What a minibinder needs against an isopropylmalate dehydratase subunit

The starting design is a 66-residue minibinder that lays two helices against 3-isopropylmalate dehydratase small subunit 2 from Methanopyrus kandleri. Every structure and binding outcome here is a computed prediction, not a laboratory measurement.

Target sequence: MRWSGRAHVFGDDVDTDQIIPGRCLRRVSYDELGRYAMTGADPEFPEKVREGDVIVAGKNFGCGSSREQAVMALQQAGVACVVARSFARIFYRNAINRGLPTVEAEEDPTEVVEDGNRVTVDLDELVLRAGSEEVPLREPPEFALQAWREGGLLELVKKNPDKPPWRD

Starting design: PTLDELDAMIRALMSRAIDAGLALYDMEPGEDPELEEAYRAKIRRLAKEIRPLVKEWFRVAAELAQ

The two are predicted to dock like this:
Amino acid sequence: MRWSGRAHVFGDDVDTDQIIPGRCLRRVSYDELGRYAMTGADPEFPEKVREGDVIVAGKNFGCGSSREQAVMALQQAGVACVVARSFARIFYRNAINRGLPTVEAEEDPTEVVEDGNRVTVDLDELVLRAGSEEVPLREPPEFALQAWREGGLLELVKKNPDKPPWRD
Amino acid sequence: PTLDELDAMIRALMSRAIDAGLALYDMEPGEDPELEEAYRAKIRRLAKEIRPLVKEWFRVAAELAQ
């Protein structure tokens, strides 16, 4: 698996209110969440982001309250992948379930990647590339890779009803 | 049950299976063989619970297409 796009760089502790503001959840239909993606951190993000772009962040991306809408908002905005130093457990689980690639970097990728850089996320080589710079990536669990290939674990199971993804 | 209700039920079981899978992923191999097997058994049990819900999903979808 590989993704190439422009990097949108954020810091540590990007929480779910920054990813999708709580006020939007009461007033916005679920199919419009992408218009408000990341507006708690960067109000201009929905105008900047293009299909296939990559979020690059520090530690604990997706911390705070448990909101599937945070994952949905990023997907609807066209974010192909999030590369972070680490993820909050619940956000990581929701991303696997819904098919948003969430890749841990072995080092802080925000110290290498500049905002607006074109990057490539390569899971065969396990690197994030920005020009001549590379950041090593932690190998994801096999079931996460399977879910990401199919656009979510629910989609995977519906396409393969007799072949559960966790068998051996 | 509606297709949406079945999706929600399947997704809830999958969340529990993902949590168990992530617990295994974060463990060092051989660190605690009894705990490793407990998580694998939980995943197998959850997969058995998911399978009939997926079958029901397809049954309901086929009825709605008629």

The binder's first helix makes most of the contact. Its I10, M14 and A17 rest on a nonpolar patch of target L153, L154, V157 and W166, while I18, L22 and Y25 continue across target I96, Y92, F143 and P141. Its D7, D19 and D26 form salt bridges with target K158, R93, R89 and R138. The second helix touches target K158, P161 and W166. Throughout, residues numbered up to 66 are the binder's, and higher numbers are the target's. Each round makes its swaps in the best design so far.

1. What happens when two first-helix side chains grow, through A17→V and Y25→W? Result: Affinity is expected to stay about the same, so the starting design stands. Valine touches target W166 as alanine does. Tryptophan keeps the packing against target P140 and P141, but gives up tyrosine's hydrogen bonds to R138 and the E139 backbone, which suggests that those bonds are dispensable.

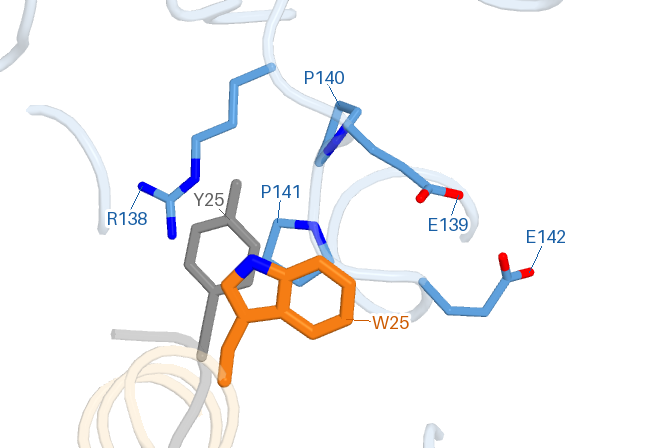
Binder swap Y25→W, with the old side chain in gray, the new one in orange and target R138, E139, P140 and P141 in blue. Each close-up shows one of several predicted models, with close polar atoms joined by dashes; the discussion ignores those that don't recur across predictions.

2. How does the design respond to A17→F, paired with W57→Q in the second helix? Result: The pair is expected to hurt and is dropped. Phenylalanine reaches target L153 as well as W166, but glutamine only grazes K158, against which tryptophan lies. Binder D7 also loses its salt bridge to K158, and I10 and R11 leave target L154. These losses may outweigh the new contact, though neither swap is tested alone.

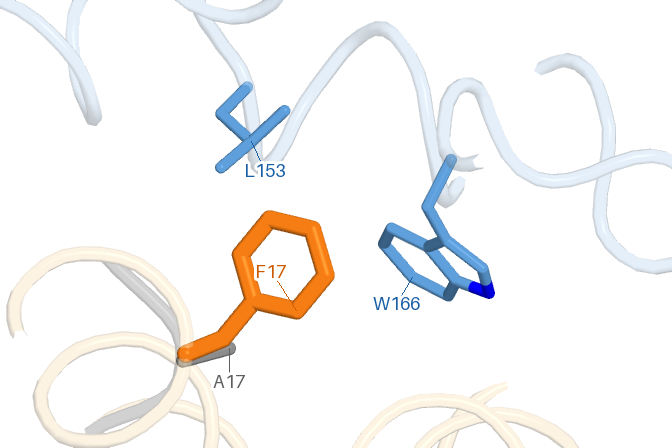
Binder swap A17→F beside target L153 and W166.

3. What if Y25→V is the only swap? Result: Little change in affinity is expected, and tyrosine stays. Valine touches just target P141, without the hydrogen bonds to R138 and E139, and binder D26 loses its salt bridge to R138. This end of the first helix appears to contribute less than its contacts would suggest.

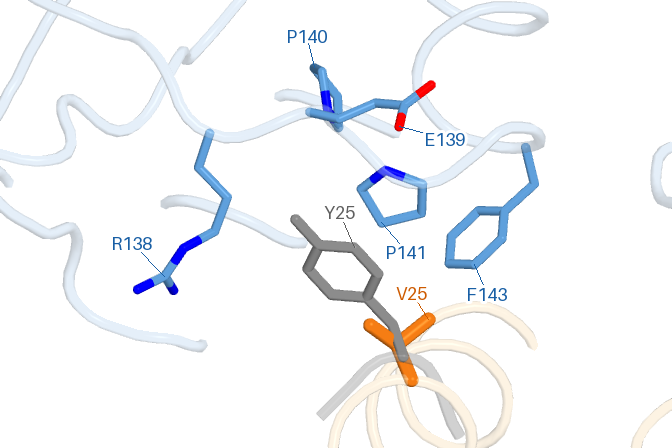
Binder swap Y25→V near target R138, E139, P140, P141 and F143.

4. What does S15→A do in the middle of the first helix? Result: It is expected neither to help nor to hurt, and is not kept. Alanine still rests against target R93, but has no hydroxyl to bond with N97. A surface hydrogen bond competes with water, which may be why this one seems to be worth so little.

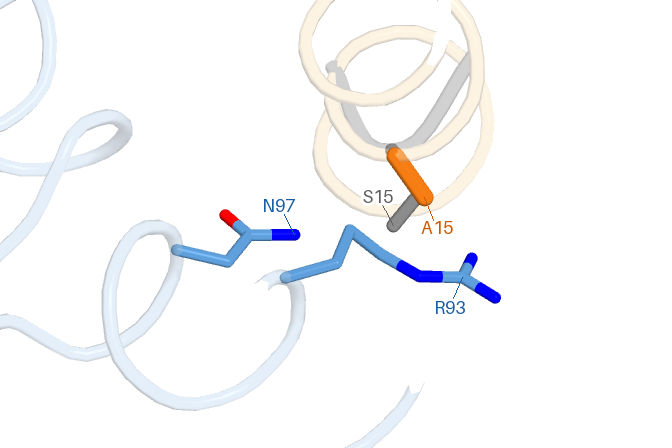
Binder swap S15→A with target R93 and N97.

5. Suppose each helix receives a branched nonpolar side chain, through G21→L and A47→I: what follows? Result: Together they are expected to reduce affinity, so both are discarded. The original residues scarcely reach the target, whereas L21 meets target F143 and W166, and I47 also meets W166. Meanwhile binder A17 loses W166 and Y25 loses R138. Two larger groups may crowd the tryptophan, but the contacts do not settle the cause.

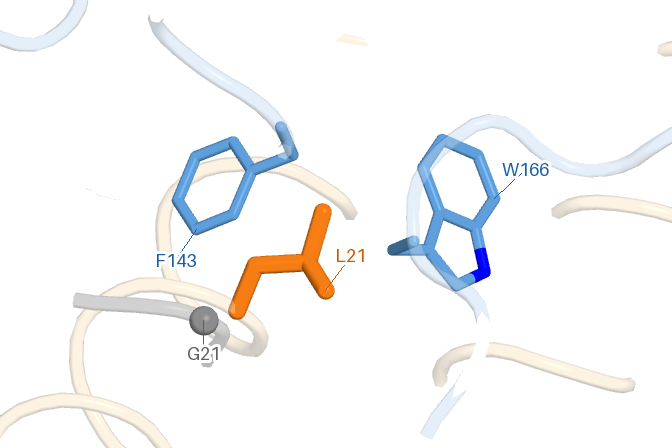
Binder swap G21→L next to target F143 and W166.

6. What comes of a polar M14→Q in the first helix and a shorter I43→V in the second? Result: Predicted affinity is essentially unchanged, and the starting design remains. Methionine lies against target L153, L154 and V157. Glutamine keeps only L153, but adds a hydrogen bond to its backbone, perhaps offsetting the lost packing. Valine preserves isoleucine's contact with target W166.

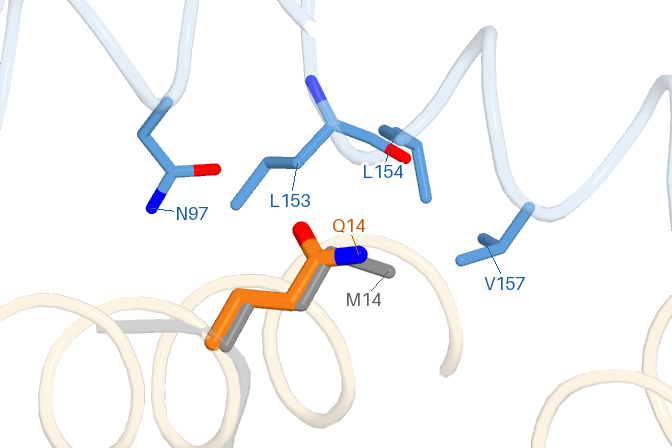
Binder swap M14→Q among target N97, L153, L154 and V157.

7. How does G21→M fare on its own? Result: It is expected to enhance affinity slightly, and M21 joins the best design so far. Methionine spans the gap left by glycine to reach target F143 and W166, although binder A17 loses W166 and Y25 loses R138. Its flexible, nonpolar chain plausibly adapts well to the two rings. Leucine reaches them too in round 5, but its companion swap prevents a direct comparison.

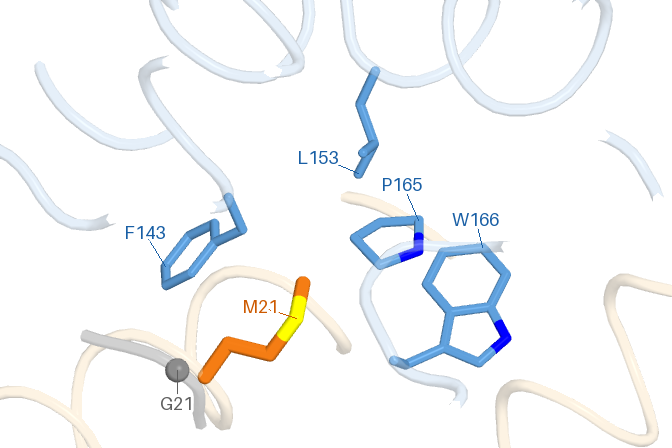
Binder swap G21→M with target F143, L153, P165 and W166.

8. What about three more polar side chains, M21→E, A47→S and F58→H? Result: This set is expected to hurt, and none of it is kept. Glutamate still lies against target F143 and W166, serine adds a hydrogen bond to W166, and histidine trades packing against K158 for a bond to its backbone. Binder R11 loses hydrogen bonds to target N97. One likely cost is pulling water away from a charge placed against aromatic rings.

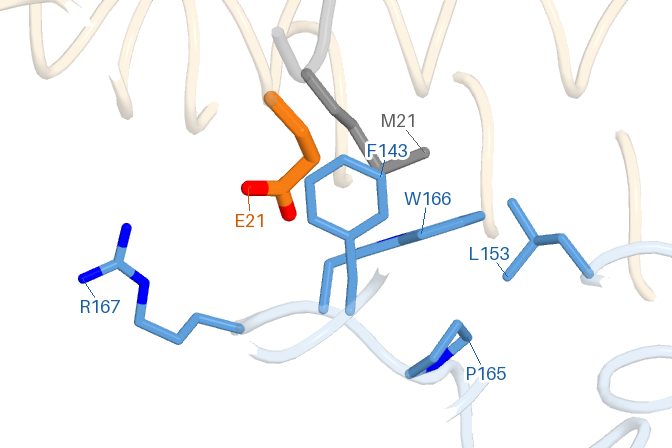
Binder swap M21→E near target F143, L153, W166 and R167.

9. Where do M14→L, S15→A and K55→Y take the design? Result: They are expected to enhance affinity, and all three are carried forward. Leucine covers the same target residues as methionine now does: L153, L154, V157 and W166. Alanine again forgoes the bond to N97. In the second helix, tyrosine replaces a lysine with no lasting contact and hydrogen bonds to target D162, which also pairs with binder R51. Since S15→A alone is neutral in round 4, the other two swaps are likelier sources of the gain.

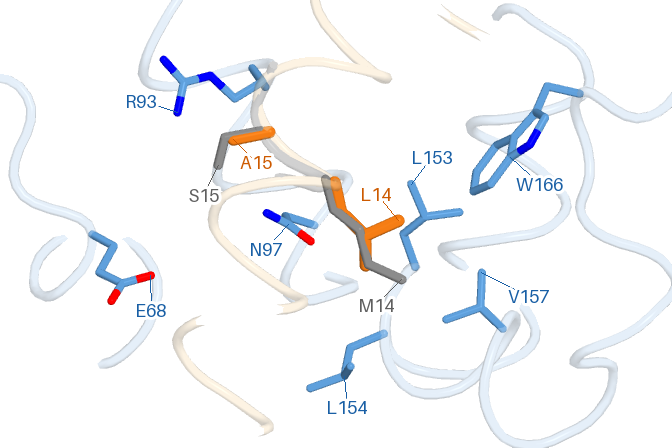
Binder swaps M14→L and S15→A with target R93, N97, L153, L154, V157 and W166.

10. What is the effect of combining L14→F, Y25→V and W57→Q? Result: The combination is expected to reduce affinity sharply and is set aside. Phenylalanine keeps leucine's partners and adds target N97, while valine loses the bond to the E139 backbone. Glutamine hardly reaches target K158, and binder D7 loses both K158 and L154. Y25→V is neutral in round 3, so suspicion falls on bulk at position 14, the removal of W57, or both.

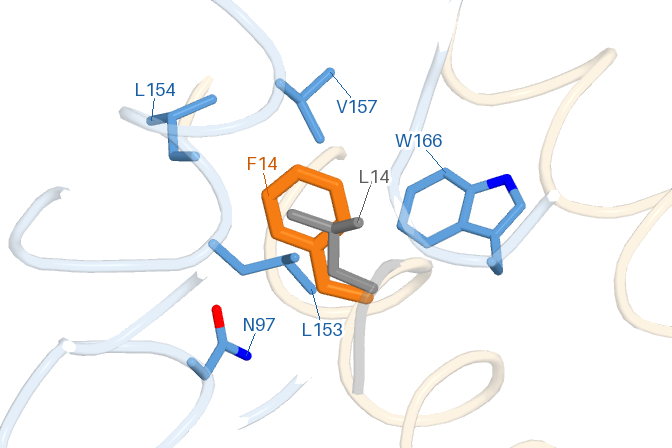
Binder swap L14→F amid target N97, L153, L154, V157 and W166.

11. What if M21→G comes with K42→E and F58→H in the second helix? Result: No real shift in affinity is expected, and the best design so far stands. Glycine largely lets go of target F143 and W166, E42 stays clear of the target as lysine does, and histidine bonds to the K158 backbone. Binder A17 and I18 pick up W166 and F143 respectively, which may help mask the loss of methionine's small benefit.

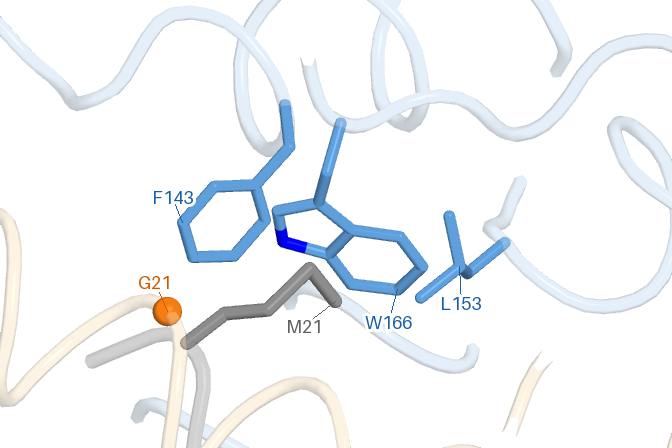
Binder swap M21→G beside target F143, L153 and W166.

12. How do R51→A, F58→H and L64→A, all in the second helix, turn out? Result: They are expected to help slightly, and all enter the best design so far. A51 gives up the salt bridge to target D162, and position 64 has no persistent contact before or after. Histidine exchanges packing against target K158 for a bond to its backbone, and binder V54 gains V157. These gains may explain the improvement, but F58→H also appears in rounds 8 and 11, so it cannot claim the credit.

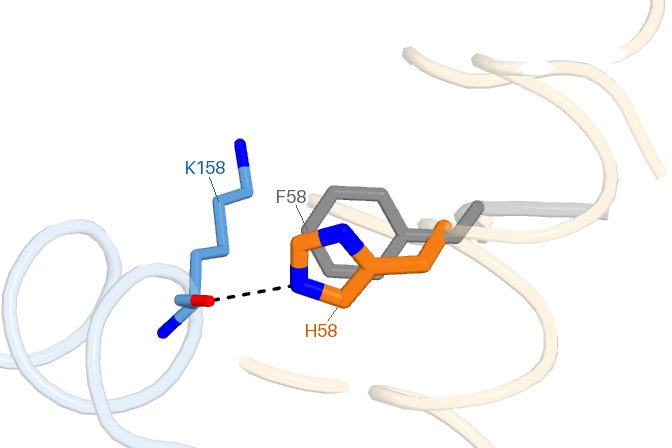
Binder swap F58→H next to target K158.

13. What happens when the first helix takes L14→Q, A15→S and M21→G together? Result: The swaps are expected to hurt greatly and are rejected. Glutamine bonds to target N97 but loses W166, glycine withdraws from F143 and W166, and serine simply stays against R93. Each of these residues is tolerated in an earlier design, so the trouble may lie in removing two nonpolar neighbors of W166 at once in this setting.

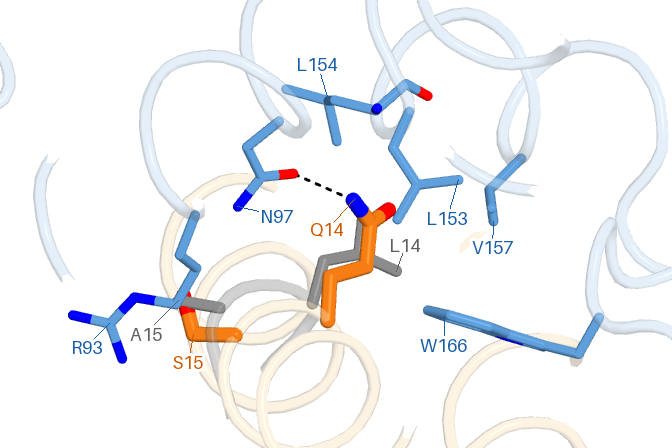
Binder swaps L14→Q and A15→S with target R93, N97, L153, L154, V157 and W166.

14. What do two positive charges, from L22→R and Y55→K, bring? Result: Affinity is expected to hold about level, and neither swap is adopted. Arginine leaves leucine's target partners R89, I96 and F143, but keeps Y92, hydrogen bonds to it and forms a salt bridge with E104. Lysine loses tyrosine's contacts with target P161 and D162. Gains and losses may cancel, or both swaps may matter little.

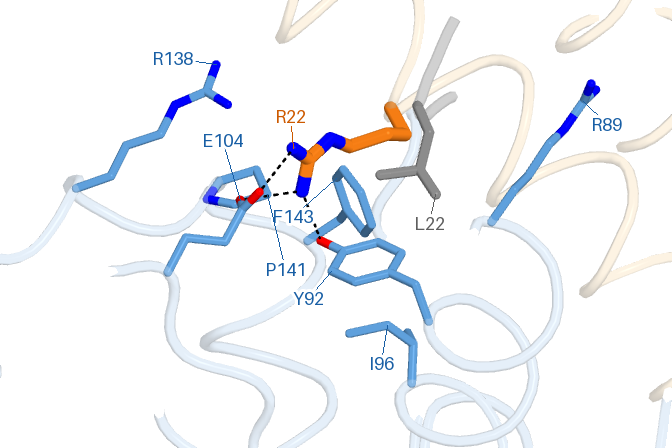
Binder swap L22→R among target R89, Y92, I96, E104, R138 and F143.

15. How does the first helix fare with R11→V, I18→Y and M21→R? Result: A large reduction in affinity is expected, so the design stays as it is. Valine keeps target L154 but loses N97 and R98. Tyrosine trades target N97 and L153 for Y92 and F143, both of which binder L22 loses. Arginine puts a charge against target F143 and W166, while bonding to the W166 backbone. The central packing seems disrupted, though the blame cannot be divided.

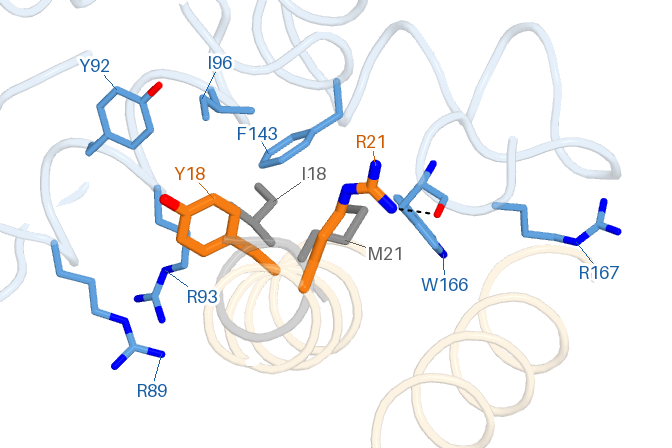
Binder swaps I18→Y and M21→R near target Y92, R93, I96, F143 and W166.

16. What follows from M21→Q, A47→G and A51→R? Result: These are expected to reduce affinity and are left behind. Glutamine keeps methionine's contacts with target F143 and W166 and bonds to the W166 backbone. Glycine nearly loses touch with W166, while arginine restores the salt bridge to target D162. As in round 8, a polar group against the rings may cost more than the new bonds return.

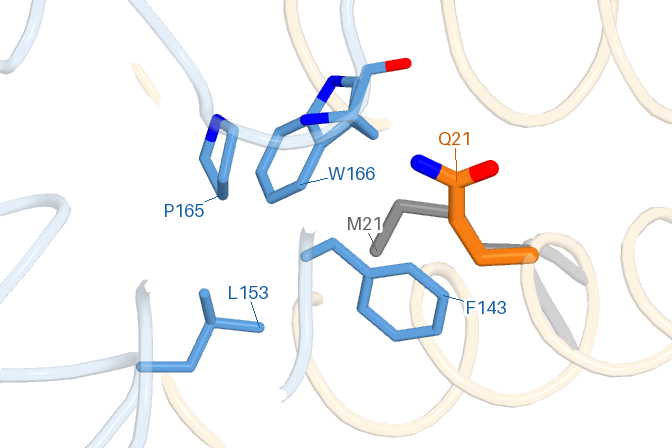
Binder swap M21→Q with target F143, L153, P165 and W166.

17. What if one side chain grows and another shrinks, through A17→V and A47→G? Result: The pair is expected to enhance affinity slightly and becomes part of the best design so far. A17 has no stable target contact by this stage, and valine reaches target W166 just as glycine at 47 releases it. A17→V brings no evident gain alongside Y25→W in round 1, so any benefit probably depends on its neighbors, perhaps on the room glycine leaves.

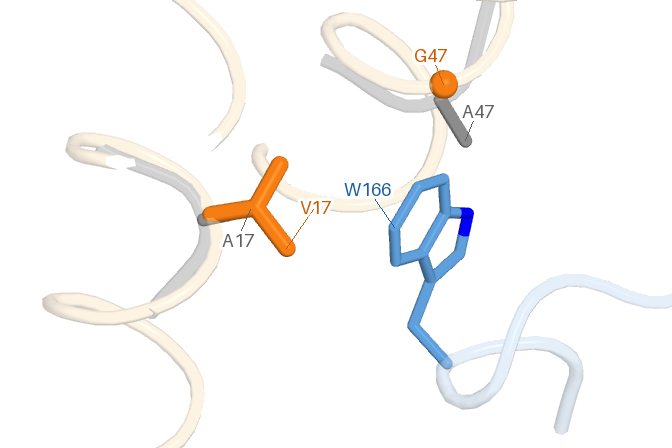
Binder swaps A17→V and A47→G around target W166.

18. How do A15→D in the first helix and H58→Y and A62→E in the second affect the design? Result: They are expected to hurt severely and are not retained. Aspartate adds a salt bridge to target R93 and a hydrogen bond to N97. Tyrosine keeps the bond to the K158 backbone and adds packing, while position 62 remains out of contact. These local gains do not explain the outcome. Binder R11 does shift from target N97 and R98 toward E68 and L154, which may signal a disturbed fit.

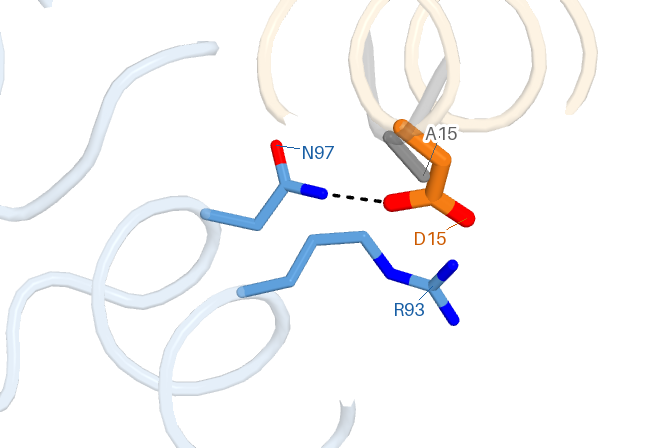
Binder swap A15→D beside target R93 and N97.

The best design overall comes from round 17. It carries M14→L, S15→A, A17→V, G21→M, A47→G, R51→A, K55→Y, F58→H and L64→A. Together these are expected to enhance affinity greatly over the start, and the interface is predicted with confidence.

Final design: PTLDELDAMIRALLARVIDAMLALYDMEPGEDPELEEAYRAKIRRLGKEIAPLVYEWHRVAAEAAQ

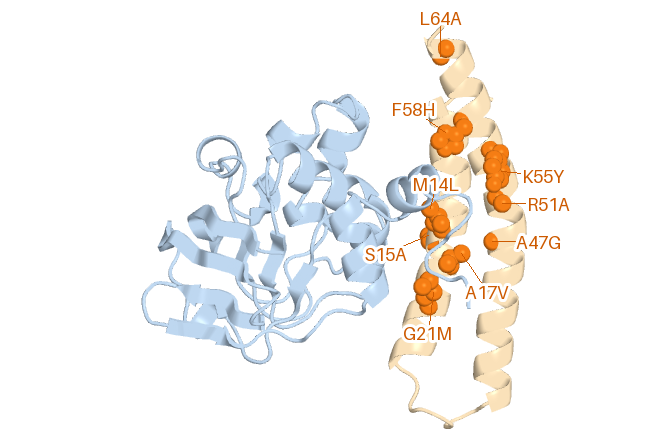
The whole final complex, with the target in pale blue, the binder in pale orange and side chains that differ from the start as orange spheres.

What, then, does this target want from a binder? The predictions favor a nonpolar stripe along the first helix: leucine at 14 against target L153, L154, V157 and W166, valine at 17 against W166, isoleucine at 18 against I96 and L153, and methionine at 21 against F143 and W166. Of the retained swaps, only methionine shows a benefit in isolation, and a slight one. The favored design also keeps positions 15 and 47 small and R11 against target N97. Its aspartates at 7, 19 and 26 face target K158, R93 and R89. From the second helix, W57 and H58 engage target K158, and Y55 meets P161 and D162. Position 25 is forgiving, and 22 and 55 tolerate a joint change.

The predictions disfavor combinations that put a polar or charged side chain at 21, place aromatic rings at 14, 17 or 18, replace W57 with glutamine, or enlarge 21 and 47 together. They also disfavor stripping nonpolar side chains from both 14 and 21, and the set that includes aspartate at 15. Because those swaps come in groups, each warning is an inference. On the whole, the predictions favor well-fitted nonpolar packing around target W166 over additional hydrogen bonds and salt bridges.